# Refining a minibinder against a Chloroflexota N-acetyltransferase

The starting design was a 90-residue minibinder with three helices and a short tail, and it had no reliably predicted position on its target, an N-acetyltransferase from Chloroflexota.

Target sequence: MANKPLTLRPYTPADQPACLAIFESNTPKYFHPTERLDFEQFLEKLPCPFFVVEMQEQIVGCGGYGTKPEGIIVLVWGMVHRNLHRQGIGTFLLQERIKIILQKTLATRVIVHTSQHSQDFFIRFGFRQTDFKPNYYAPGLHCVEMELALHSE

Starting binder: MSEEEKLEKQVEFVEELLEKVDRLAERFAEVAIRRVKSGELTVEEALDLYRASKEEVIEEAVELFRAFEGSGGDSSIDELWDKYLRKRRD

The two are predicted to dock like this:
Amino acid sequence: MANKPLTLRPYTPADQPACLAIFESNTPKYFHPTERLDFEQFLEKLPCPFFVVEMQEQIVGCGGYGTKPEGIIVLVWGMVHRNLHRQGIGTFLLQERIKIILQKTLATRVIVHTSQHSQDFFIRFGFRQTDFKPNYYAPGLHCVEMELALHSE
Amino acid sequence: MSEEEKLEKQVEFVEELLEKVDRLAERFAEVAIRRVKSGELTVEEALDLYRASKEEVIEEAVELFRAFEGSGGDSSIDELWDKYLRKRRD
Repeated sequence: MANKPLTLRPYTPADQPACLAIFESNTPKYFHPTERLDFEQFLEKLPCPFFVVEMQEQIVGCGGYGTKPEGIIVLVWGMVHRNLHRQGIGTFLLQERIKIILQKTLATRVIVHTSQHSQDFFIRFGFRQTDFKPNYYAPGLHCVEMELALHSE
Repeated sequence: MSEEEKLEKQVEFVEELLEKVDRLAERFAEVAIRRVKSGELTVEEALDLYRASKEEVIEEAVELFRAFEGSGGDSSIDELWDKYLRKRRD
């Protein structure tokens, strides 16, 4: 649980420097530096809903979601500043994204592609592993595909 | 590849794509009705979500067709979708 109030709001282009700083704080363990260009291009195009988490008027995390043609939601670019991990911010970001997905879509499944380092976090929220691709992002940085069912039936 | 063969591939791709969109719209209707019956959504909320969800899927289908054209017509829906997923991690 976070010790201070958190809010989620839509990303704006003015937030880009803070989001890139958060990205860099999570390299190389959670994201590889070569992924920076992909994240920059994502933020410039902004192809899907994307949000920032604020704590005491500072941006401490970000993340969004996108849609696949088969009605599946994919979580995208979710991260919390490295120095602020394990303070409930990641939980807040995930739970708020799921809440919005339920409010804004009729999706039945949520998929995430993440590193092996974040796998246990998602397991705690009911995601289960569906695939594993060794060294997918970089040597020693694996892709774990995980899925959450939203409506049980 | 001849122009006739290129057109045939485009038609096959669009036919498969539209079939997926149609099946998905049916799934959206099923979910919307279930959530109304459970009390999670009002009828008005369900209709709004149905419309919004269909609009989003149609937009994604158009982007997939554009990617198909950019590949020279040699990529399947699944191949294009896998490429899309490689750039959208969490």

All structures and outcomes here came from computational prediction, not from an assay. Each step made replacements in the parent sequence, meaning the best binder up to that point.

## Step 1: Leu24 to Ile, Glu40 to Asp, Glu56 to Tyr, Arg88 to Leu

These residues lay in helix 1, the following loop, helix 2 and the tail, respectively, with no dependable contacts. As far as predicted binding went, the replacements were neutral. The binder remained unplaced, and the parent sequence stayed.

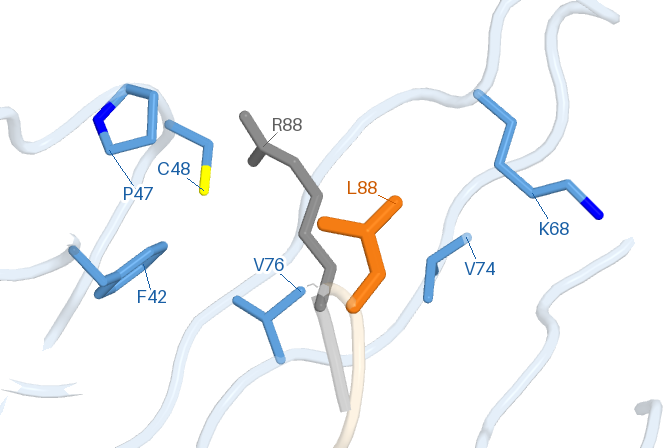
Arg88 to Leu, with the old side chain gray, the new one orange, and target residues including Phe42, Val74 and Val76 blue. Here and below, any dashes link polar atoms that lie close in one sampled model; only those that persist from model to model count as bonds in the text.

## Step 2: Leu85 to Met

Leu85, in helix 3, had no assignable partner. Relative to the parent sequence, Met made an equivalent predicted binder. Its position was still uncertain, and it was not kept.

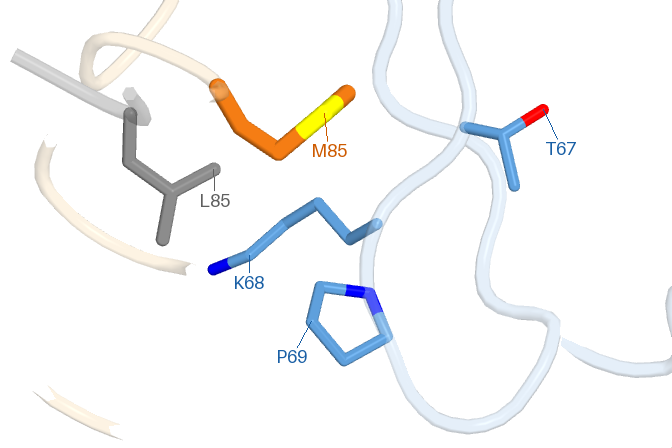
Leu85 to Met near target Thr67, Lys68 and Pro69, with the old binder overlaid on the new pose.

## Step 3: Tyr50 to Trp

Tyr50, in helix 2, also lacked defined contacts. The predicted effect of Trp on binding was neutral. The larger ring did not settle the binder and was dropped.

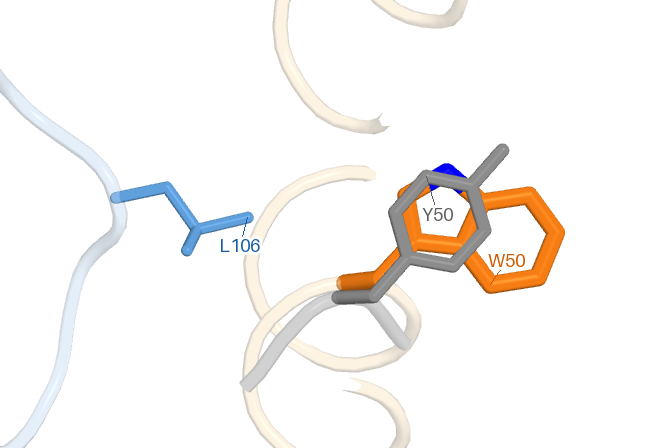
Tyr50 to Trp beside target Leu106.

## Step 4: Leu24 to Ala

Leu24, in helix 1, had no established partner. With Ala, modelled binding improved greatly, and this became the parent sequence.

The binder now had a definite position, with Ala24 against target Glu70. A lone methyl group probably let helix 1 approach this target loop where Leu or Ile would not fit.

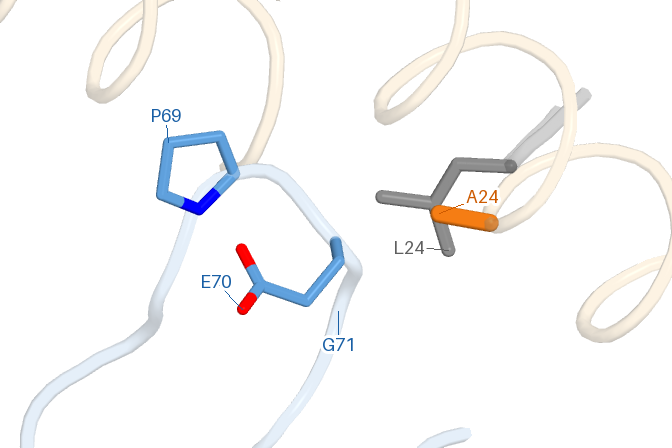
Leu24 to Ala beside target Pro69, Glu70 and Gly71.

## Step 5: Val57 to Trp

Val57, in helix 2, rested on target Pro69. Introducing Trp brought a steep decline in predicted binding, so Val stayed.

Trp reached target Lys68 as well as Pro69, and contacts shifted elsewhere, with binder Arg89 leaving target Glu35. Several contacts were gained, so the loss is not obvious from them, but the bulky ring may have disturbed the binder's seating.

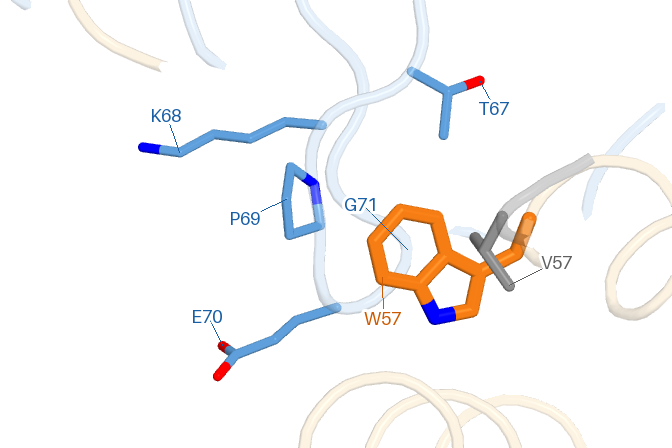
Val57 to Trp beside target residues Thr67 through Gly71.

## Step 6: Ala24 to Ile, Arg27 to Glu, Phe28 to Val, Arg89 to Glu

In helix 1, Ala24 touched target Glu70, Arg27 grazed target Thr108, and Phe28 covered target Gly71 and Leu106. The tail's Arg89 lay among target aromatic rings and formed a salt bridge with target Glu35. Predicted affinity turned out far lower, and the set was discarded.

The binder lost its defined position. Renewed bulk at 24 is a plausible cause, though the smaller residue at 28 or either charge reversal could have contributed.

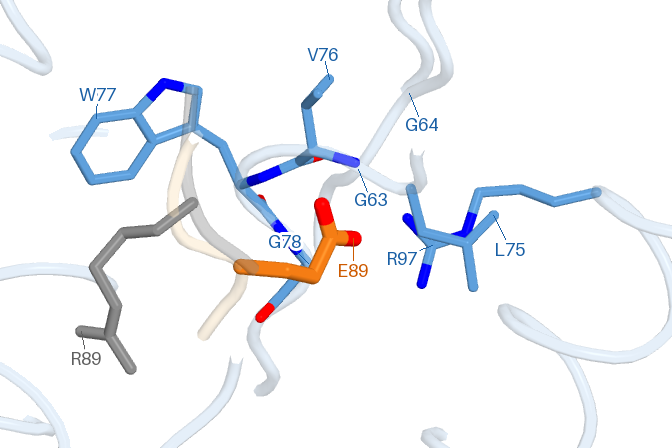
Arg89 to Glu near target Val76, Trp77 and Arg97, with the variant overlaid on the earlier pose.

## Step 7: Lys87 to Arg

The tail's Lys87 hydrogen-bonded through its backbone to target Trp77. For predicted binding, the replacement was neutral and was not kept. Arg preserved the charge and only brushed target Val76, apparently adding little.

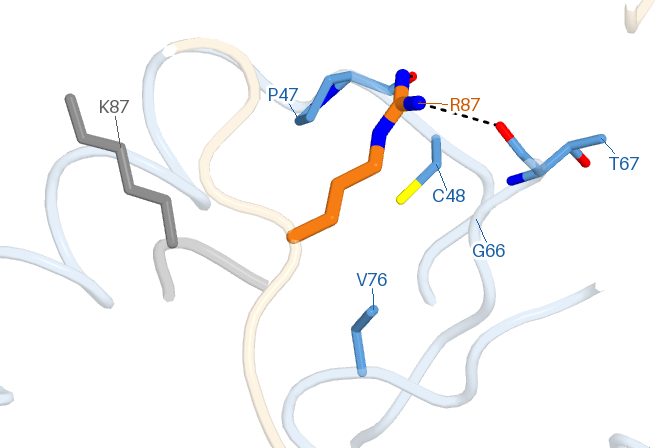
Lys87 to Arg near target Pro47, Cys48 and Val76, with the old binder overlaid on the new pose.

## Step 8: Leu85 to Met

Leu85 now lay against target His113. Met made a better predicted binder than the parent sequence and was carried forward.

It settled on target Pro47 and Cys48, while binder Trp81 gained target Gly66 and Thr67 and the tail shifted. The flexible, unbranched chain may have seated helix 3 better. The same replacement was neutral in step 2, suggesting that it needed an already positioned binder.

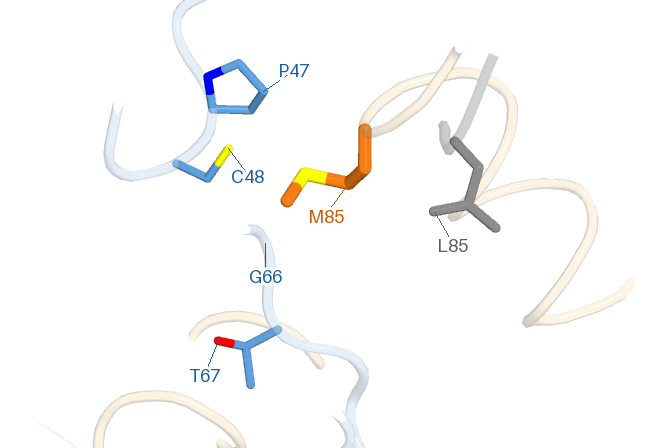
Leu85 to Met near target Pro47 and Cys48, with the old binder overlaid on the new pose.

## Step 9: Lys20 to Asp, Phe28 to Leu, Arg34 to Gln, Glu56 to Phe

Lys20 and Arg34, in helix 1, formed salt bridges with target Glu70 and Glu153, respectively. Phe28 touched target Gly71 and Leu106, and Glu56 touched target Thr67. The computed effect was a large reduction in binding, and the parent sequence stayed.

Both bridges vanished, Asp20 faced the like charge of target Glu70, and Leu28 lost target Gly71. These costs probably outweighed Phe56's broad new contact around target Tyr65, though no replacement was tested alone.

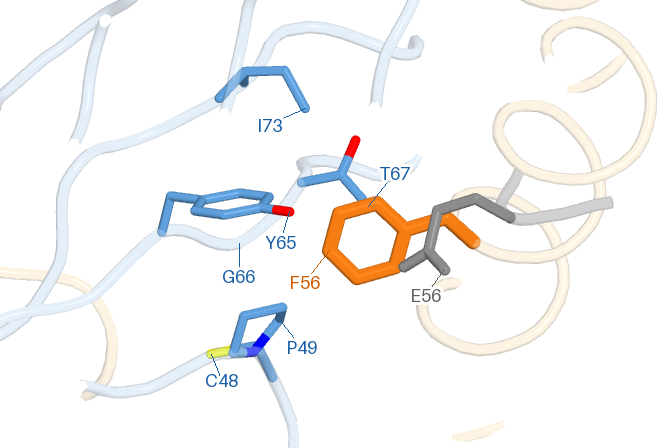
Glu56 to Phe among target Cys48, Pro49, Tyr65 and Ile73.

## Step 10: Arg35 to Val, Glu56 to Gly, Asp78 to Ser, Arg88 to Ile

Arg35 hydrogen-bonded to target Leu102's backbone, Glu56 touched target Thr67, Asp78 paired with target Lys68, and Arg88 lay along target Val74 to Val76. Predicted binding deteriorated, and the set was dropped.

That hydrogen bond and salt bridge disappeared, and Gly56 made no lasting contact, although Ile88 still reached the target valines. Lost polar contacts or a helix loosened by glycine could explain the result.

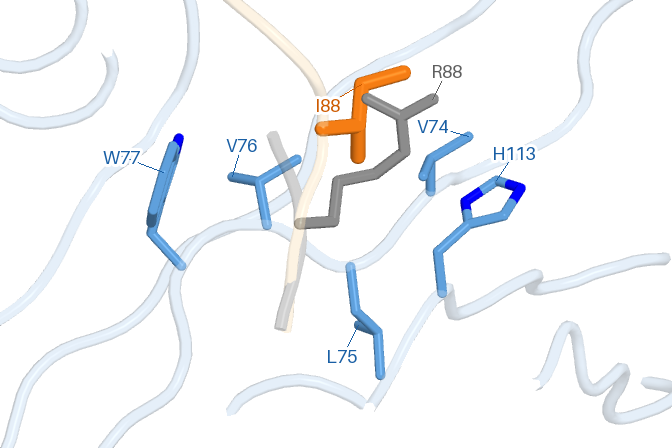
Arg88 to Ile beside target Val74, Leu75 and Val76.

## Step 11: Ser38 to Arg

Ser38, late in helix 1, had no consistent partner. Introducing Arg gave no real shift in predicted binding, so Ser stayed. Arg formed a hydrogen bond to target Ser152's backbone, perhaps too peripheral to matter.

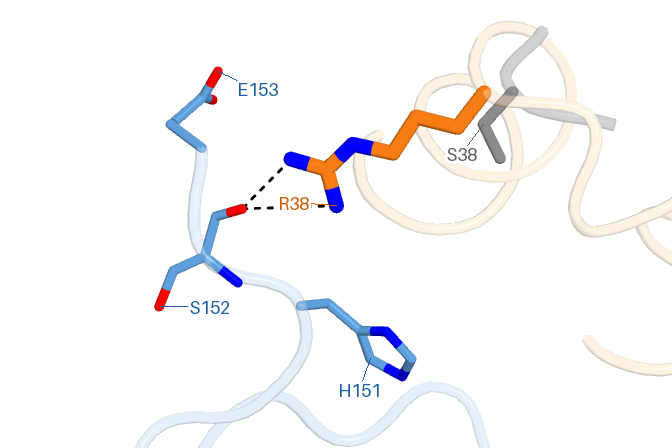
Ser38 to Arg beside target His151, Ser152 and Glu153.

## Step 12: Lys20 to Arg, Val31 to Ala, Tyr84 to Arg, Asp90 to Arg

Lys20 paired with target Glu70, Val31 touched target Leu106 and His151, and Tyr84 touched target Lys45. Asp90 formed a salt bridge with target Arg97 amid several hydrogen bonds. Predicted affinity turned out higher, and all four replacements entered the parent sequence.

Arg20 kept its bridge, Ala31 kept target Leu106, and Arg84 skimmed target Pro47. Arg90 lay elsewhere, its backbone bonded to target Tyr136. Binder Arg35 also reached target Leu106. A closer helix 1 or the rearranged tail may have helped, but the credit cannot be divided.

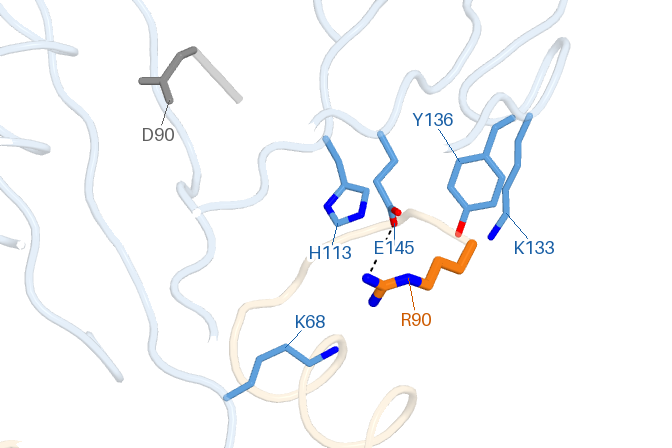
Asp90 to Arg near target His113, Lys133 and Tyr136, with the old binder overlaid on the new pose.

## Step 13: Trp81 to Phe

Trp81, in helix 3, covered target Gly66 to Lys68 and Val74 and hydrogen-bonded to the backbone of target Thr67. In terms of modelled binding, Phe was neutral, and Trp stayed. Phe covered the same residues without that bond, suggesting that the ring mattered more.

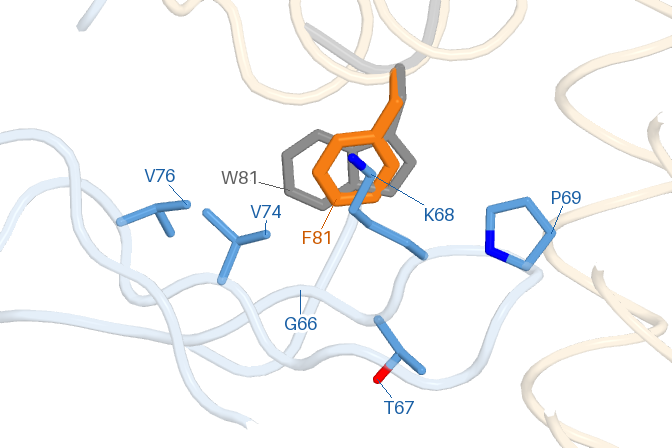
Trp81 to Phe against target Gly66, Thr67, Lys68 and Val74.

## Step 14: Tyr50 to Phe

Tyr50 leaned on target Leu106. Phe made a predicted binder equivalent to the parent sequence and was not adopted. It kept that contact, so the hydroxyl seemed dispensable.

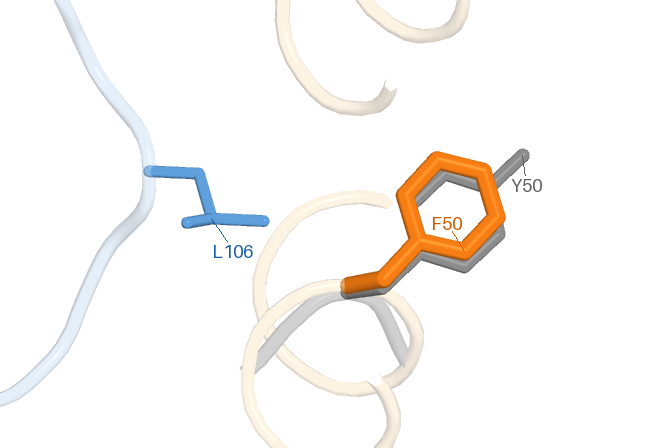
Tyr50 to Phe beside target Leu106.

## Step 15: Ala31 to Met, Ala32 to Val, Val57 to Tyr, Arg90 to Gln

Both alanines touched target Leu106, Val57 touched target Pro69, and Arg90's backbone bonded to target Tyr136. The predicted effect was a reduction in binding, and the set was rejected.

Met31 reached additional target residues, but Val32 only grazed target Leu106 and binder Arg35 lost it. Tyr57 and Gln90 kept their predecessors' partners. Crowding around that leucine, or bulk at 57 as in step 5, may have been responsible.

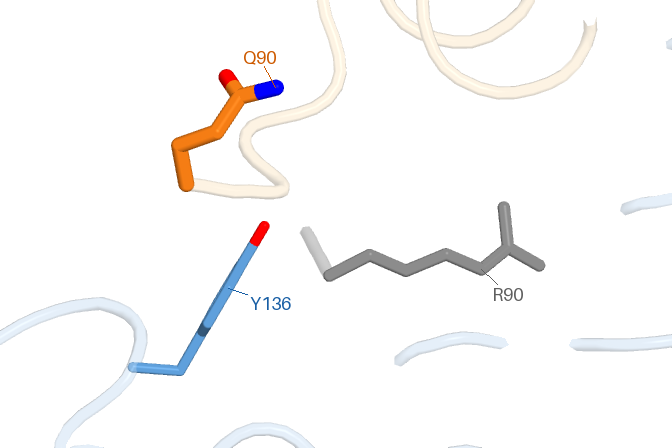
Arg90 to Gln beside target Tyr136, with the old binder overlaid on the new pose.

## Step 16: Arg86 to Gly

The tail's Arg86 lay against target Asp38, Gln41 and Phe42. With Gly, computed binding persisted about unchanged, and Arg stayed. Gly made only glancing contact with target Asp38 and Trp77, so the long side chain apparently contributed little.

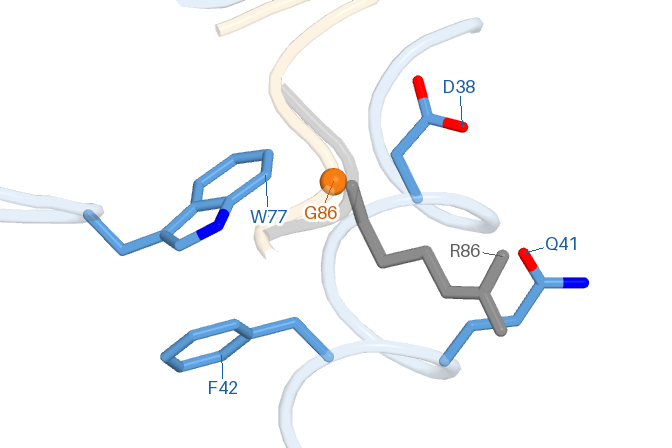
Arg86 to Gly near target Asp38, Gln41, Phe42 and Trp77.

## Step 17: Lys87 to Arg

Lys87 now touched target Val76 and hydrogen-bonded to target His113. Introducing Arg produced no clear shift in expected binding, and Lys stayed. Arg retained the bond to that histidine, suggesting that either basic residue served.

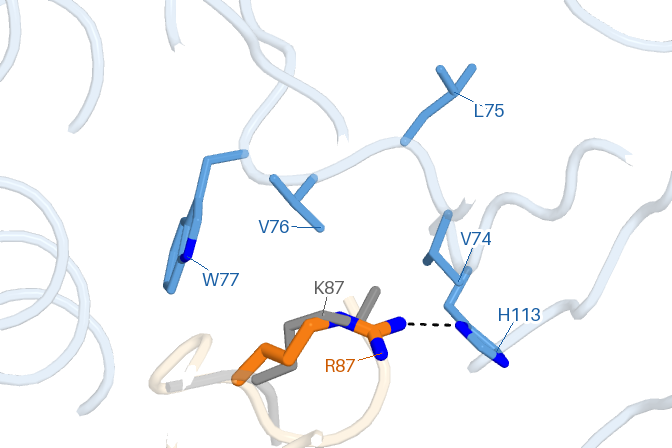
Lys87 to Arg near target Val76 and His113.

## The resulting design

The best design came from step 12 and was predicted to bind far better than the start. It carried Ala24 from step 4, Met85 from step 8, and Arg20, Ala31, Arg84 and Arg90.

Final binder: MSEEEKLEKQVEFVEELLERVDRAAERFAEAAIRRVKSGELTVEEALDLYRASKEEVIEEAVELFRAFEGSGGDSSIDELWDKRMRKRRR

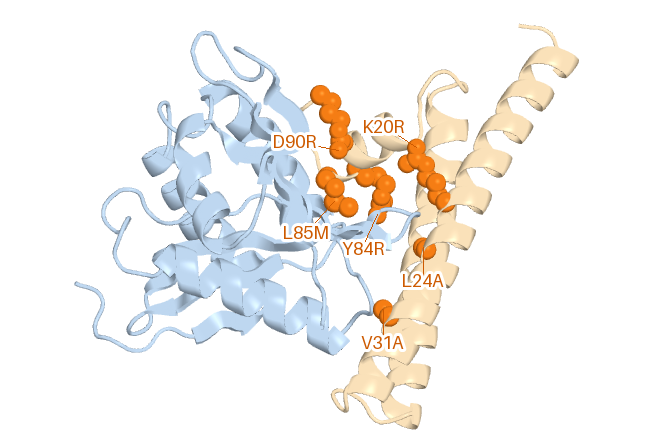
The final complex, with the target pale blue, the binder pale orange, and side chains that differ from the start as orange spheres.

## What this target wants from a binder

Above all, the predictions favored a close fit around the target's Pro69 and Glu70 loop: a small Ala at binder position 24, a compact Val at 57, and Lys or Arg at 20 to pair with the glutamate. Target Leu106 offered a hydrophobic anchor, surrounded by binder Phe28, small residues at 31 and 32, Arg35, and Tyr or Phe at 50.

In helix 3, the favored designs had Trp or Phe at 81 over the target's Gly66 to Lys68 strand, Asp78 opposite that lysine, and Met85 against target Pro47 and Cys48. The basic tail made many contacts but tolerated single replacements at 86 and 87.

The predictions argued against bulk at binder positions 24 and 57. Less directly, since these replacements came in groups, they also disfavored an acid facing target Glu70, shrinking Phe28, crowding target Leu106 and removing salt bridges. Extra contacts alone did not ensure better predicted binding.